Engineer: Which surface of the target, an actinomycete ferredoxin, does this antibody Fv cover? These are the sequences, each chain numbered sequentially as shown.
Target: MRPHVDPTRCRGYGVCHEIADRHFATDDWGLAWATNGPSYSADRTAVDAAIAACPFDAIRWIDTADQDRNRSD
Starting design, heavy chain then light chain: VH: EVQLVESGGGLVQPKGSLKLSCAASGFTFSSYAMNWVRQAPGKGLEWVARILKKSNSYATYYADSVKDRFTISRDDSQSMLYLQMNNLKTEDTAMYYCVRRPLIYVNGQYVYYLDYWGQGTLVTVSA VL: DIQMTQSTSSLSASLGDRVTISCRASQDIYDFLNWYQQKPDGTVKVLIYYTSNLQSGVPSRFSGSGSGTDYSLTISNLEQEDIATYFCQQSMNVRETFGGGTKLEIK

Co-folded model of the target and the binder:
């Protein structure tokens, strides 16, 4: 299971990076993506907090198999 | 009790450099993201740059008008915010404000706003 | 970038009046809208955050409202110390932008 940021929902709010910086990065506009580091599972509490904090519901947990199929949403 | 005091403004020629400082007191400086905001004479407010906390790896953001010319930095041990300004242009003439940017939880939503502002330091870029 | 427009750049009103200052965003900003007051001496303070939340220490005659792209700041019972320029600011994304400001003067 890995976090995923839906690019069609993200508006560049940046709160996910400020809450869970080891798991999310942003570009110069604040548009976010998940950093797939080896320690992301150890920080499930931080990722769940970032999911709850996103006002645009842009973040979800996805199955690794679903990610490989380029599942969106 | 929260105080932000800018310094380092002055008169500089185009293509010159200047480094602004902001001394913070009355709060735990390391717990806050910080901004520079500027105001050209007779004009409105323009966000310039932001630096996040250590827990965010000090991530930085810049307005397009200053990107690659300005560098924001901080020294948490001295409670200091900095703005290194290189390759200055006449358009950079402005009052520069040091501004604190909290993240708070209100009515079920995390929100950002700019709660404390310094008095500003004037930068004049003139041939 | 999200453009913030304050269509009225200057406004004159009498003591005791109710004044409304408008702010329009170029796209939906989902209530992430703040209001700031700049006094003639250059001092800036926050008045309202997240559309309608009054900052501690700000008089209750200030209020904010709006949604979507259209927001407003209302000052009831205008007082002499309210002479200032008022700026809206969106905080929906990291590239925060301000309106051009509305200068309020007392007749």
């Amino acid at each position: 299971m890995r976090p995923h940021v839906d690019p069609t929902r993200c508006r560049g709010y940046g709160v996910c990076h400020e809450i869970a910086d080891r798991h999310f990065a942003t570009d110069d506009w604040g548009l976010a993506w998940a950093t797939n580091g080896p320690s992301y599972s150890a920080d499930r509490t931080a990722v769940d907090a970032a999911i709850a904090a996103c006002p645009f519901d842009a973040i979800r947990w996805i199955d690794t198999a679903d990610q490989d199929r380029n599942r969106s949403d | 009790e929260v105080q932000l005091v800018e310094s380092g403004g002055g008169l500089v020629q185009p293509k010159g450099s200047l480094k602004l400082s902001c001394a913070a007191s009355g709060f735990t400086f390391s717990s806050y993201a910080m901004n520079w905001v500027r105001q050209a004479p007779g004009k409105g407010l323009e966000w310039v740059a932001r630096i996040l906390k250590k827990s965010n790896s000090y991530a930085t953001y810049y307005a397009d008008s200053v990107k690659d010319r300005f560098t924001i930095s901080r020294d948490d041990s001295q409670s200091m915010l900095y703005l290194q300004m290189n390759n200055l242009k006449t358009e950079d003439t402005a009052m520069y404000y040091c501004v604190r940017r909290p993240l708070i939880y209100v009515n079920g939503q995390y929100v950002y706003y700019l709660d404390y502002w310094g008095q500003g330091t004037l930068v004049t870029v003139s041939a | 970038d999200i453009q913030m427009t304050q269509s009225t750049s200057s406004l004159s009103a009498s003591l005791g009046d109710r004044v409304t200052i408008s702010c329009r965003a170029s796209q939906d900003i989902y209530d992430f809208l703040n209001w700031y007051q700049q006094k003639p001496d250059g001092t800036v303070k926050v008045l309202i955050y997240y559309t309608s939340n009054l900052q501690s220490g700000v008089p209750s005659r200030f209020s904010g409202s709006g949604s979507g792209t259209d927001y407003s700041l209302t000052i009831s019972n205008l007082e002499q110390e309210d002479i200032a320029t008022y700026f809206c600011q969106q905080s929906m994304n990291v590239r925060e932008t301000f309106g051009g400001g509305t200068k309020l003067e007392i007749k």

Analyst: It covers a patch made of a loop, a helix and a strand. The heavy chain sits over the target's helix, around Val15, His17 and Glu18, and reaches Thr26 and Asp28. The light chain covers Gly12, Trp29, Gly30, Pro55 and Phe56. Target Tyr13 lies between them and meets both chains. The patch mixes greasy, aromatic surface with acidic spots at Glu18 and Asp28. Everything here, structures and binding effects alike, is computed, and experiments might show something different.

Engineer: The starting design is the first template, then. In heavy-chain CDR-H3, Tyr112 packs on target Tyr13 and Glu18 and hydrogen-bonds to Glu18. In CDR-H2, heavy-chain Ser55 only grazes Asp21. Would histidine in place of Ser55 plus tryptophan in place of Tyr112 hurt the binder's grip on the target?

Analyst: Yes, the variant is predicted to bind worse, so the template stays. The model doesn't place either new side chain reliably, so no new contacts can be read. Tryptophan's extra bulk may fit poorly, but the pair can't be separated.

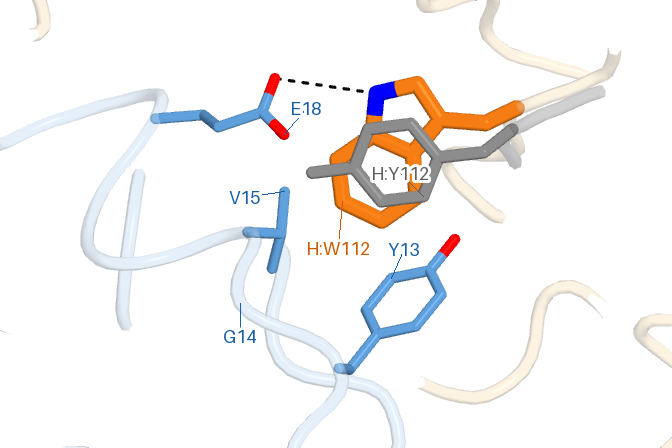
Heavy-chain tryptophan in place of Tyr112, near target Tyr13, Gly14, Val15 and Glu18; the old side chain is gray, the new one orange and the target blue. These views use one predicted model apiece and draw its polar contacts as dashes; a bond that most other predictions lack is treated as absent in the text.

Engineer: Now a single mutation at that position: phenylalanine in place of heavy-chain Tyr112, which removes only the hydroxyl. Tell me if it compromises binding.

Analyst: It shouldn't; predicted binding is about the same, and the template is kept. Phe112 still packs on target Tyr13 and Glu18, and also on Val15. The hydrogen bond to Glu18 is gone, so the ring probably matters more here than the hydroxyl.

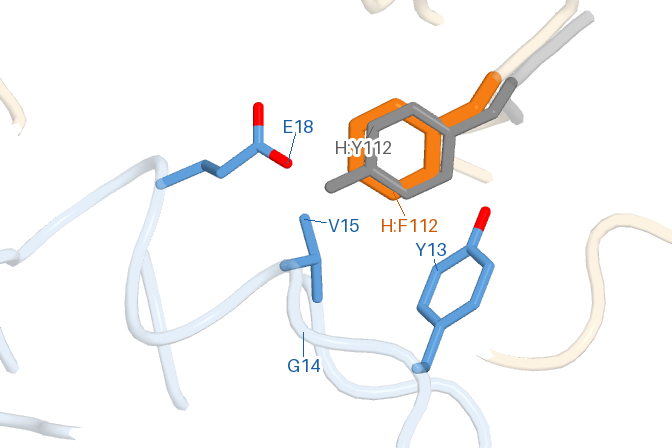
Heavy-chain phenylalanine in place of Tyr112, with target Tyr13, Gly14, Val15 and Glu18.

Engineer: Over to the light chain's CDR-L1. Tyr30 packs on target Phe56, and Phe32 packs on Tyr13 and Pro55. What's the likely effect of phenylalanine in place of Tyr30 together with tryptophan in place of Phe32?

Analyst: Likely a large loss in binding, so the template doesn't change. Neither new side chain has a dependable position. Both replacements are still aromatic, so losing greasy character doesn't explain the drop. Trp32 may be too big for its spot, though the variant doesn't show which mutation does the damage.

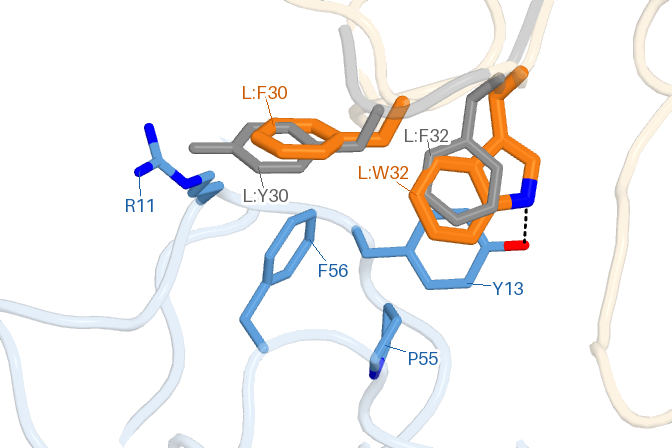
Light-chain phenylalanine in place of Tyr30 and tryptophan in place of Phe32, with target Arg11, Tyr13, Pro55 and Phe56.

Engineer: Next, glycine in place of both light-chain Tyr30 and light-chain Val94. Val94, in CDR-L3, packs on target Trp29 and Gly30 and shares backbone-to-backbone hydrogen bonding with Gly12. Is binding predicted to be worse or better?

Analyst: Neither; it comes out about the same, and the template remains. Gly30 makes no lasting contact, but Gly94 keeps its link to Gly12, as that runs through the backbone. Heavy-chain Tyr112 also gains hydrogen bonds to the backbone of target Tyr13 and Val15, which may offset the lost packing.

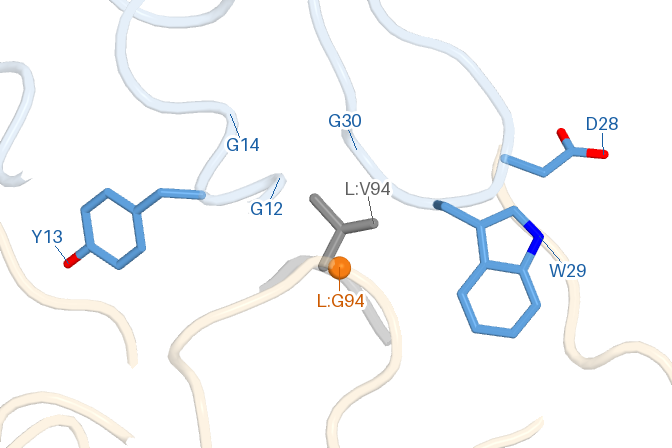
Light-chain glycine in place of Val94, with target Gly12, Tyr13, Gly14, Asp28, Trp29 and Gly30.

Engineer: Back to heavy-chain Tyr112, which packs on target Tyr13 and Glu18. Would serine there hurt the binder's grip?

Analyst: Yes, the model expects weaker binding, and the template stands. Ser112 isn't placed with any confidence. It is small and polar and keeps a hydroxyl but no ring, so the likely cost is the lost aromatic packing.

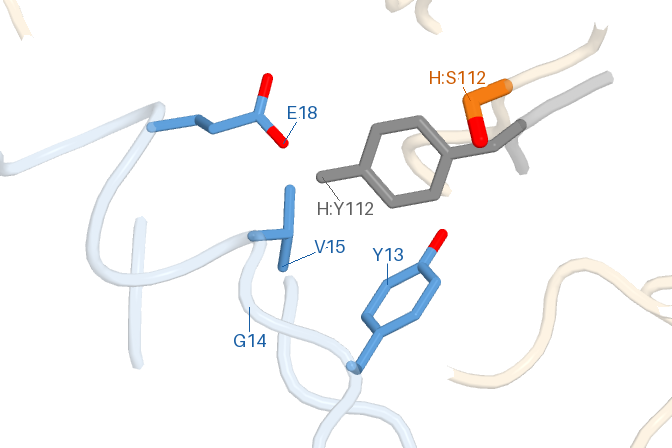
Heavy-chain serine in place of Tyr112, with target Tyr13, Gly14, Val15 and Glu18.

Engineer: Two light-chain mutations now: arginine in place of Tyr30, which packs on target Phe56, and aspartate in place of Asn93 in CDR-L3, which packs on Gly12. Tell me if they compromise binding.

Analyst: They do, by prediction, and the template is retained. The modelled positions of both new residues are too uncertain to interpret. Arg30 would bring a positive charge near target Arg11, which could repel it, but Asp93 might equally be at fault.

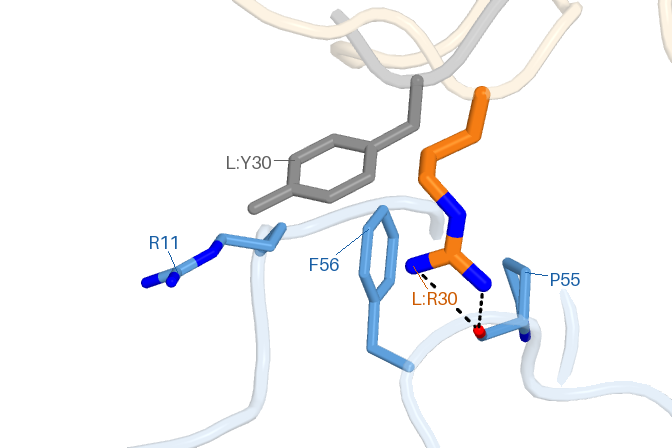
Light-chain arginine in place of Tyr30, with target Arg11, Pro55 and Phe56.

Engineer: What's the likely effect of asparagine in place of heavy-chain Ser57, which lightly touches target Asp21 from CDR-H2, combined with tryptophan in place of light-chain Met92, which packs on Phe56 from CDR-L3?

Analyst: Likely a large loss in binding, so the template is unchanged. Again there is no trustworthy placement for either residue. Trp92 is the bulkier change and may crowd its surroundings, but Asn57 can't be cleared.

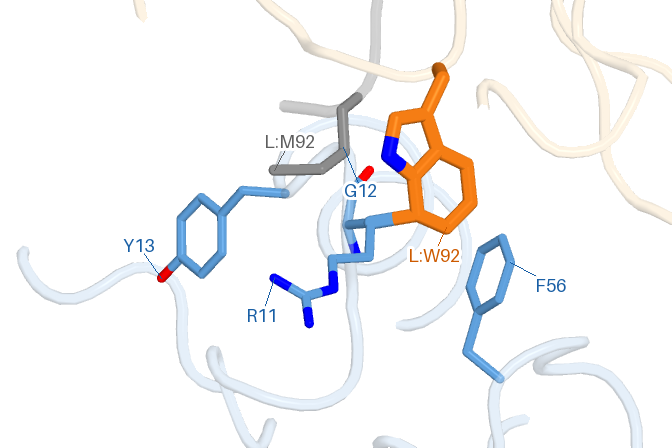
Light-chain tryptophan in place of Met92, with target Arg11, Gly12, Tyr13 and Phe56.

Engineer: Let's return to CDR-H2. Heavy-chain Asn56 packs on target Glu18, and its side chain hydrogen-bonds to the backbone of His17 and Glu18. Suppose phenylalanine replaces it while tryptophan replaces heavy-chain Tyr112, the residue packed on Tyr13 and Glu18. Is predicted binding worse or better?

Analyst: Much worse, and the template holds. The model settles on no clear position for either ring. Phe56 can't make Asn56's side-chain hydrogen bonds, which may contribute, but the two effects remain tangled.

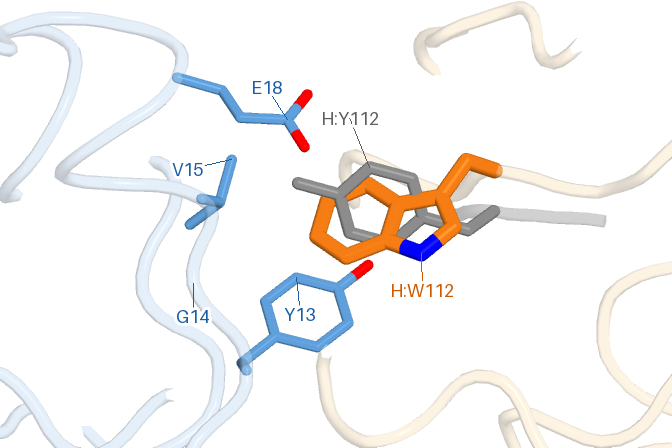
Heavy-chain tryptophan in place of Tyr112, with target Tyr13, Gly14, Val15 and Glu18.

Engineer: Deeper in CDR-H3, heavy-chain Leu103 packs on target Val15. Heavy-chain Tyr110 packs on Ala53, and its backbone hydrogen-bonds to Tyr13. Would glutamate in place of Leu103 and glycine in place of Tyr110 hurt the grip?

Analyst: Yes, severely, according to the prediction; the template stays put. No contacts can be assigned to the new residues. The pair sets a charge where a greasy side chain met Val15 and removes a ring beside Ala53. Either could be costly.

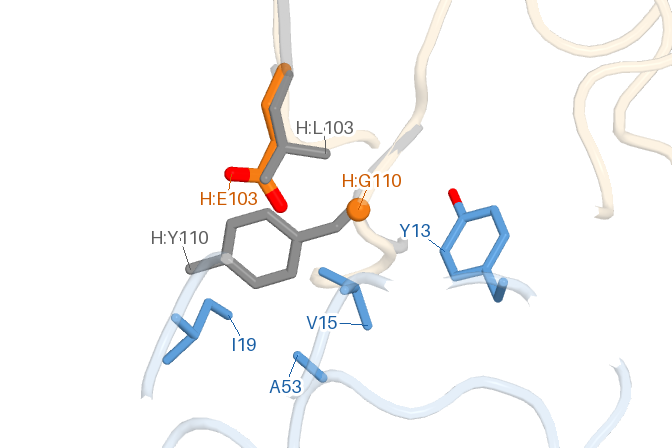
Heavy-chain glycine in place of Tyr110 and glutamate in place of Leu103, laid onto the earlier design's pose, with target Tyr13, Val15, Ile19 and Ala53.

Engineer: Heavy-chain Val106, also in CDR-H3, has no lasting contact with the target. Tell me if threonine there compromises binding.

Analyst: No, binding is predicted to stay about where it is, and so does the template. Thr106 doesn't reach the target either, which probably explains the small effect.

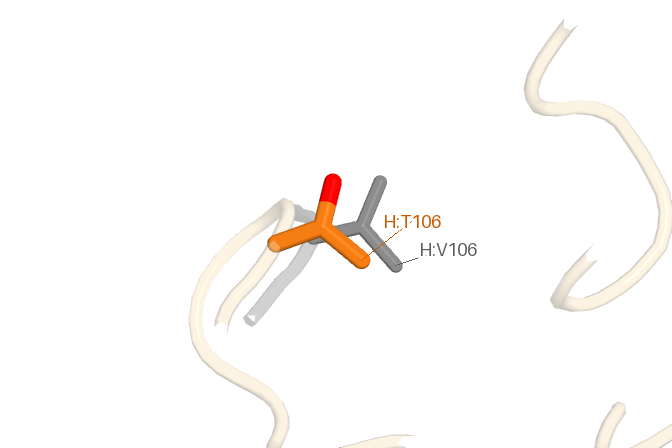
Heavy-chain threonine in place of Val106, with no target residue close enough to be drawn.

Engineer: What's the likely effect of glutamate in place of light-chain Asn93, which packs on target Gly12?

Analyst: Likely no real change, so the template is kept. Glu93 only skims Arg11 and Gly12, while light-chain Gln27 gains a hydrogen bond to Arg11. That new bond may make up for the weaker packing.

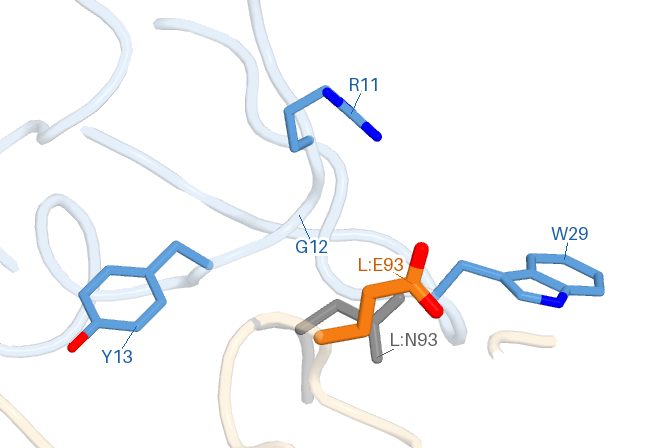
Light-chain glutamate in place of Asn93, with target Arg11, Gly12, Tyr13 and Trp29.

Engineer: Another heavy-chain pair: glycine in place of Asn56, which contacts target His17 and Glu18, and arginine in place of Gln109 in CDR-H3, which just brushes Tyr13, Ala53 and Pro55. Is binding predicted to be worse or better?

Analyst: Better, so this variant becomes the template, with both mutations. Gly56 hydrogen-bonds to His17 through its backbone, and Arg109 packs on Pro55. Around them, the heavy chain gains a Lys53 salt bridge with Glu18, a Ser55 hydrogen bond to Glu18's backbone and a Ser57 backbone hydrogen bond to Asp21. It loses Leu52's packing on Glu18 and Arg101's salt bridge there. Small Gly56 may let CDR-H2 sit closer, but credit can't be divided between the two mutations.

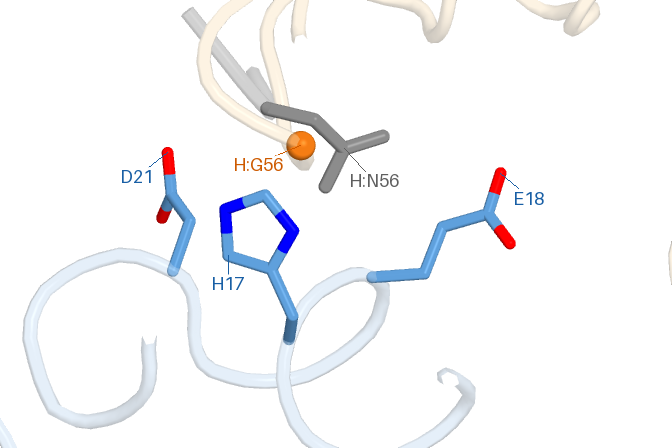
Heavy-chain glycine in place of Asn56, with target His17, Glu18 and Asp21.

Engineer: On that new template, light-chain Ser91 in CDR-L3 hardly meets target Tyr13. Would arginine there hurt the grip?

Analyst: No, it is predicted to improve it, and Arg91 joins the template. Its side chain hydrogen-bonds to Tyr13's backbone, a contact the shorter serine lacks. That is the likely source of the gain. Heavy-chain Leu52 and Arg101 also regain their contacts with Glu18, while Lys53 gives up its salt bridge.

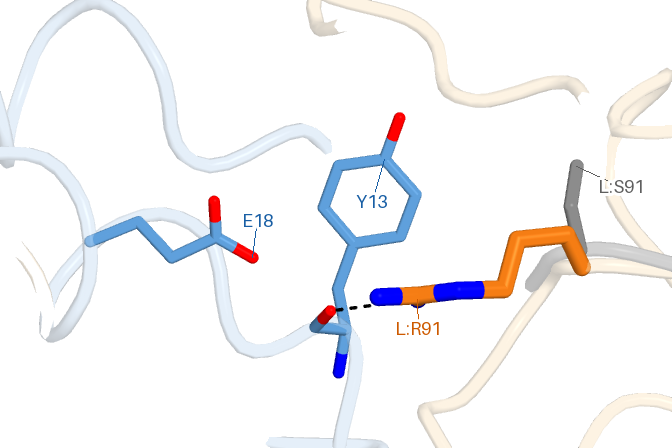
Light-chain arginine in place of Ser91, with target Tyr13 and Glu18.

Engineer: Heavy-chain Gly56 now hydrogen-bonds to target His17 through its backbone. Tell me if tyrosine there compromises binding.

Analyst: Yes, badly, by prediction, so the template keeps Gly56. Tyr56 does find contacts: it packs on Glu18 and Asp21, and its side chain hydrogen-bonds to Glu18's backbone. But neighboring heavy-chain Ser57 loses its hydrogen bonds to Asp21. The large ring probably disturbs the close fit of this loop.

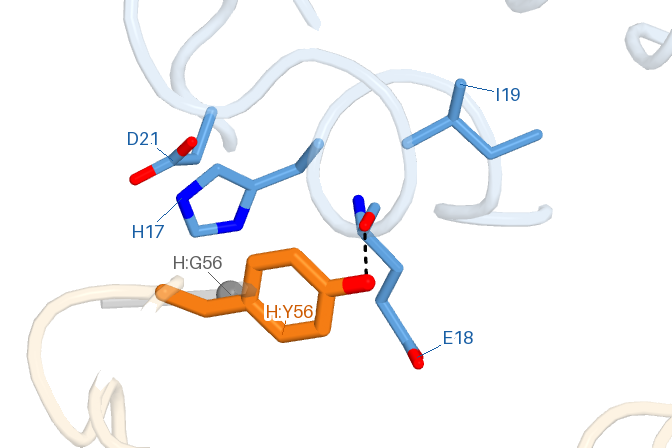
Heavy-chain tyrosine in place of Gly56, with target His17, Glu18, Ile19 and Asp21.

Engineer: Heavy-chain Tyr112 now packs on target Tyr13, Val15 and Glu18, and still hydrogen-bonds to Glu18. What's the likely effect of arginine there, given that acidic neighbor?

Analyst: Likely a loss in binding; the template stays as it is. Arg112 does form a salt bridge with Glu18, packs on Tyr13 and hydrogen-bonds to Tyr13's backbone. Heavy-chain Leu103 and Tyr110 pick up packing on Glu18 and Val15. However, heavy-chain Leu52 loses its packing on Glu18, and light-chain Arg91 loses its hydrogen bond to Tyr13. The added charge pairing apparently doesn't repay the missing aromatic ring.

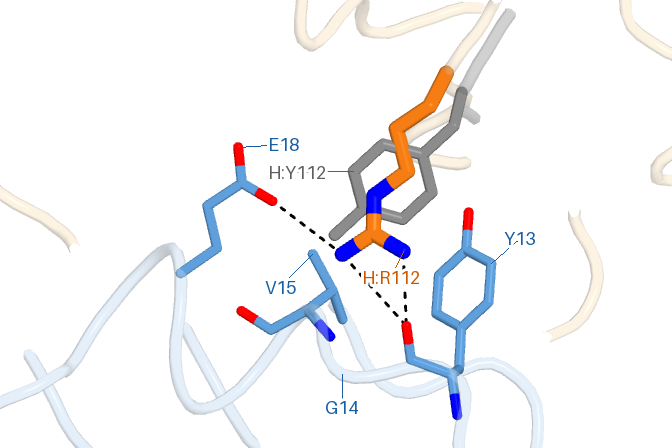
Heavy-chain arginine in place of Tyr112, with target Tyr13, Gly14, Val15 and Glu18.

Engineer: And tryptophan in place of both light-chain Tyr30 and light-chain Arg91? Tyr30 now packs on target Arg11 and Phe56 and hydrogen-bonds to Arg11, while Arg91 hydrogen-bonds to Tyr13's backbone. Is predicted binding worse or better?

Analyst: Far worse, and the template is unaltered. Trp30 still packs on Phe56, and Trp91 packs on Tyr13, while heavy-chain Tyr61 adds packing on Asp28. Both original hydrogen bonds vanish, though, so greasy contact seems a poor trade for them. The variant doesn't say which tryptophan costs more.

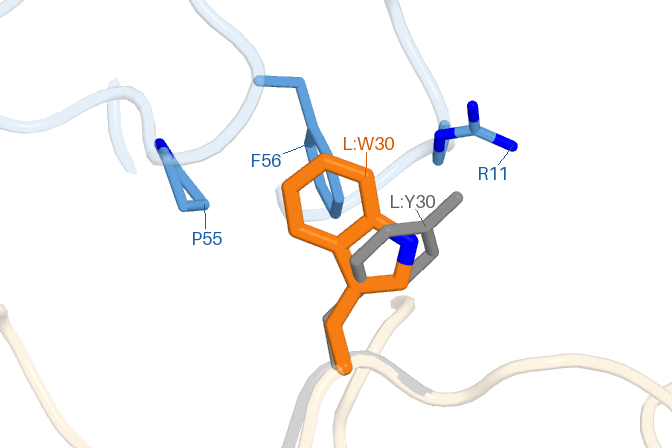
Light-chain tryptophan in place of Tyr30, with target Arg11, Pro55 and Phe56.

Engineer: Would phenylalanine in place of heavy-chain Tyr112, packed on target Tyr13, Val15 and Glu18, hurt the grip of the current template?

Analyst: No, binding should hold about steady, so the template keeps Tyr112. Phe112 packs on the same three residues without the hydrogen bond to Glu18, and heavy-chain Tyr110 adds packing on Ile19. As in the starting design, the ring seems to do most of the work.

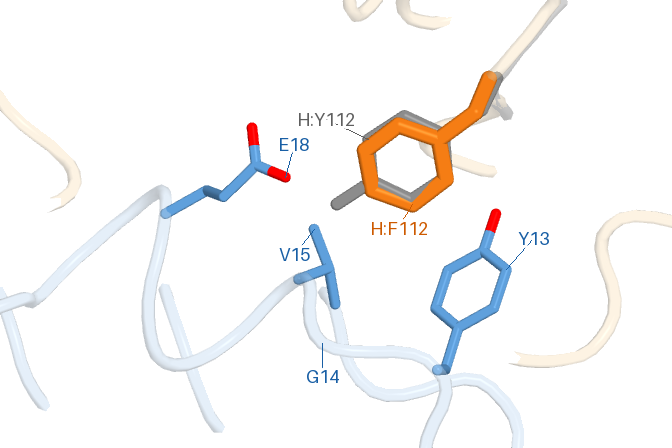
Heavy-chain phenylalanine in place of Tyr112, with target Tyr13, Gly14, Val15 and Glu18.

Engineer: Which design is best overall, and what does this target want from a binder?

Analyst: The best is the current template: the starting design with heavy-chain Gly56 and Arg109 and light-chain Arg91. It is predicted to bind far better than the start.
Final design: VH: EVQLVESGGGLVQPKGSLKLSCAASGFTFSSYAMNWVRQAPGKGLEWVARILKKSGSYATYYADSVKDRFTISRDDSQSMLYLQMNNLKTEDTAMYYCVRRPLIYVNGRYVYYLDYWGQGTLVTVSA VL: DIQMTQSTSSLSASLGDRVTISCRASQDIYDFLNWYQQKPDGTVKVLIYYTSNLQSGVPSRFSGSGSGTDYSLTISNLEQEDIATYFCQQRMNVRETFGGGTKLEIK

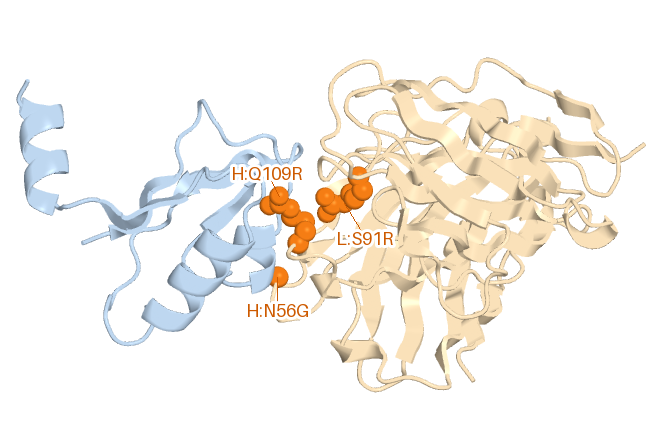
The whole final complex, target pale blue and binder pale orange, with the side chains that differ from the start as orange spheres.

Analyst: The predictions favor an aromatic ring at heavy-chain 112, against target Tyr13, Val15 and Glu18. Tyrosine and phenylalanine serve about equally; serine and arginine lose, and tryptophan appears only in losing pairs. At heavy-chain 56, they favor glycine and warn against tyrosine, though glycine's own gain is never separated from that of Arg109, which packs on Pro55.

At light-chain 91, a side chain that is long and able to hydrogen-bond to Tyr13's backbone is favored, and arginine is the clearest single gain. Light-chain 30 is subtler: glycine is tolerated alongside Gly94, while phenylalanine, arginine and tryptophan all appear in losing pairs. Light-chain 93 accepts glutamate; aspartate loses only in company with Arg30.

Keeping heavy-chain Leu103 and Tyr110 against Val15 and Ala53 looks prudent, as does keeping light-chain Phe32 and Met92, though only paired mutations test them. Heavy-chain Arg101 and Lys67 suit acidic Glu18 and Asp28 by charge, but neither is varied here. What to avoid, then, is bulk at heavy-chain 56, loss of the ring at 112, and the assumption that a new contact guarantees a gain: Tyr56 and Arg112 both make contacts and are still predicted to bind worse.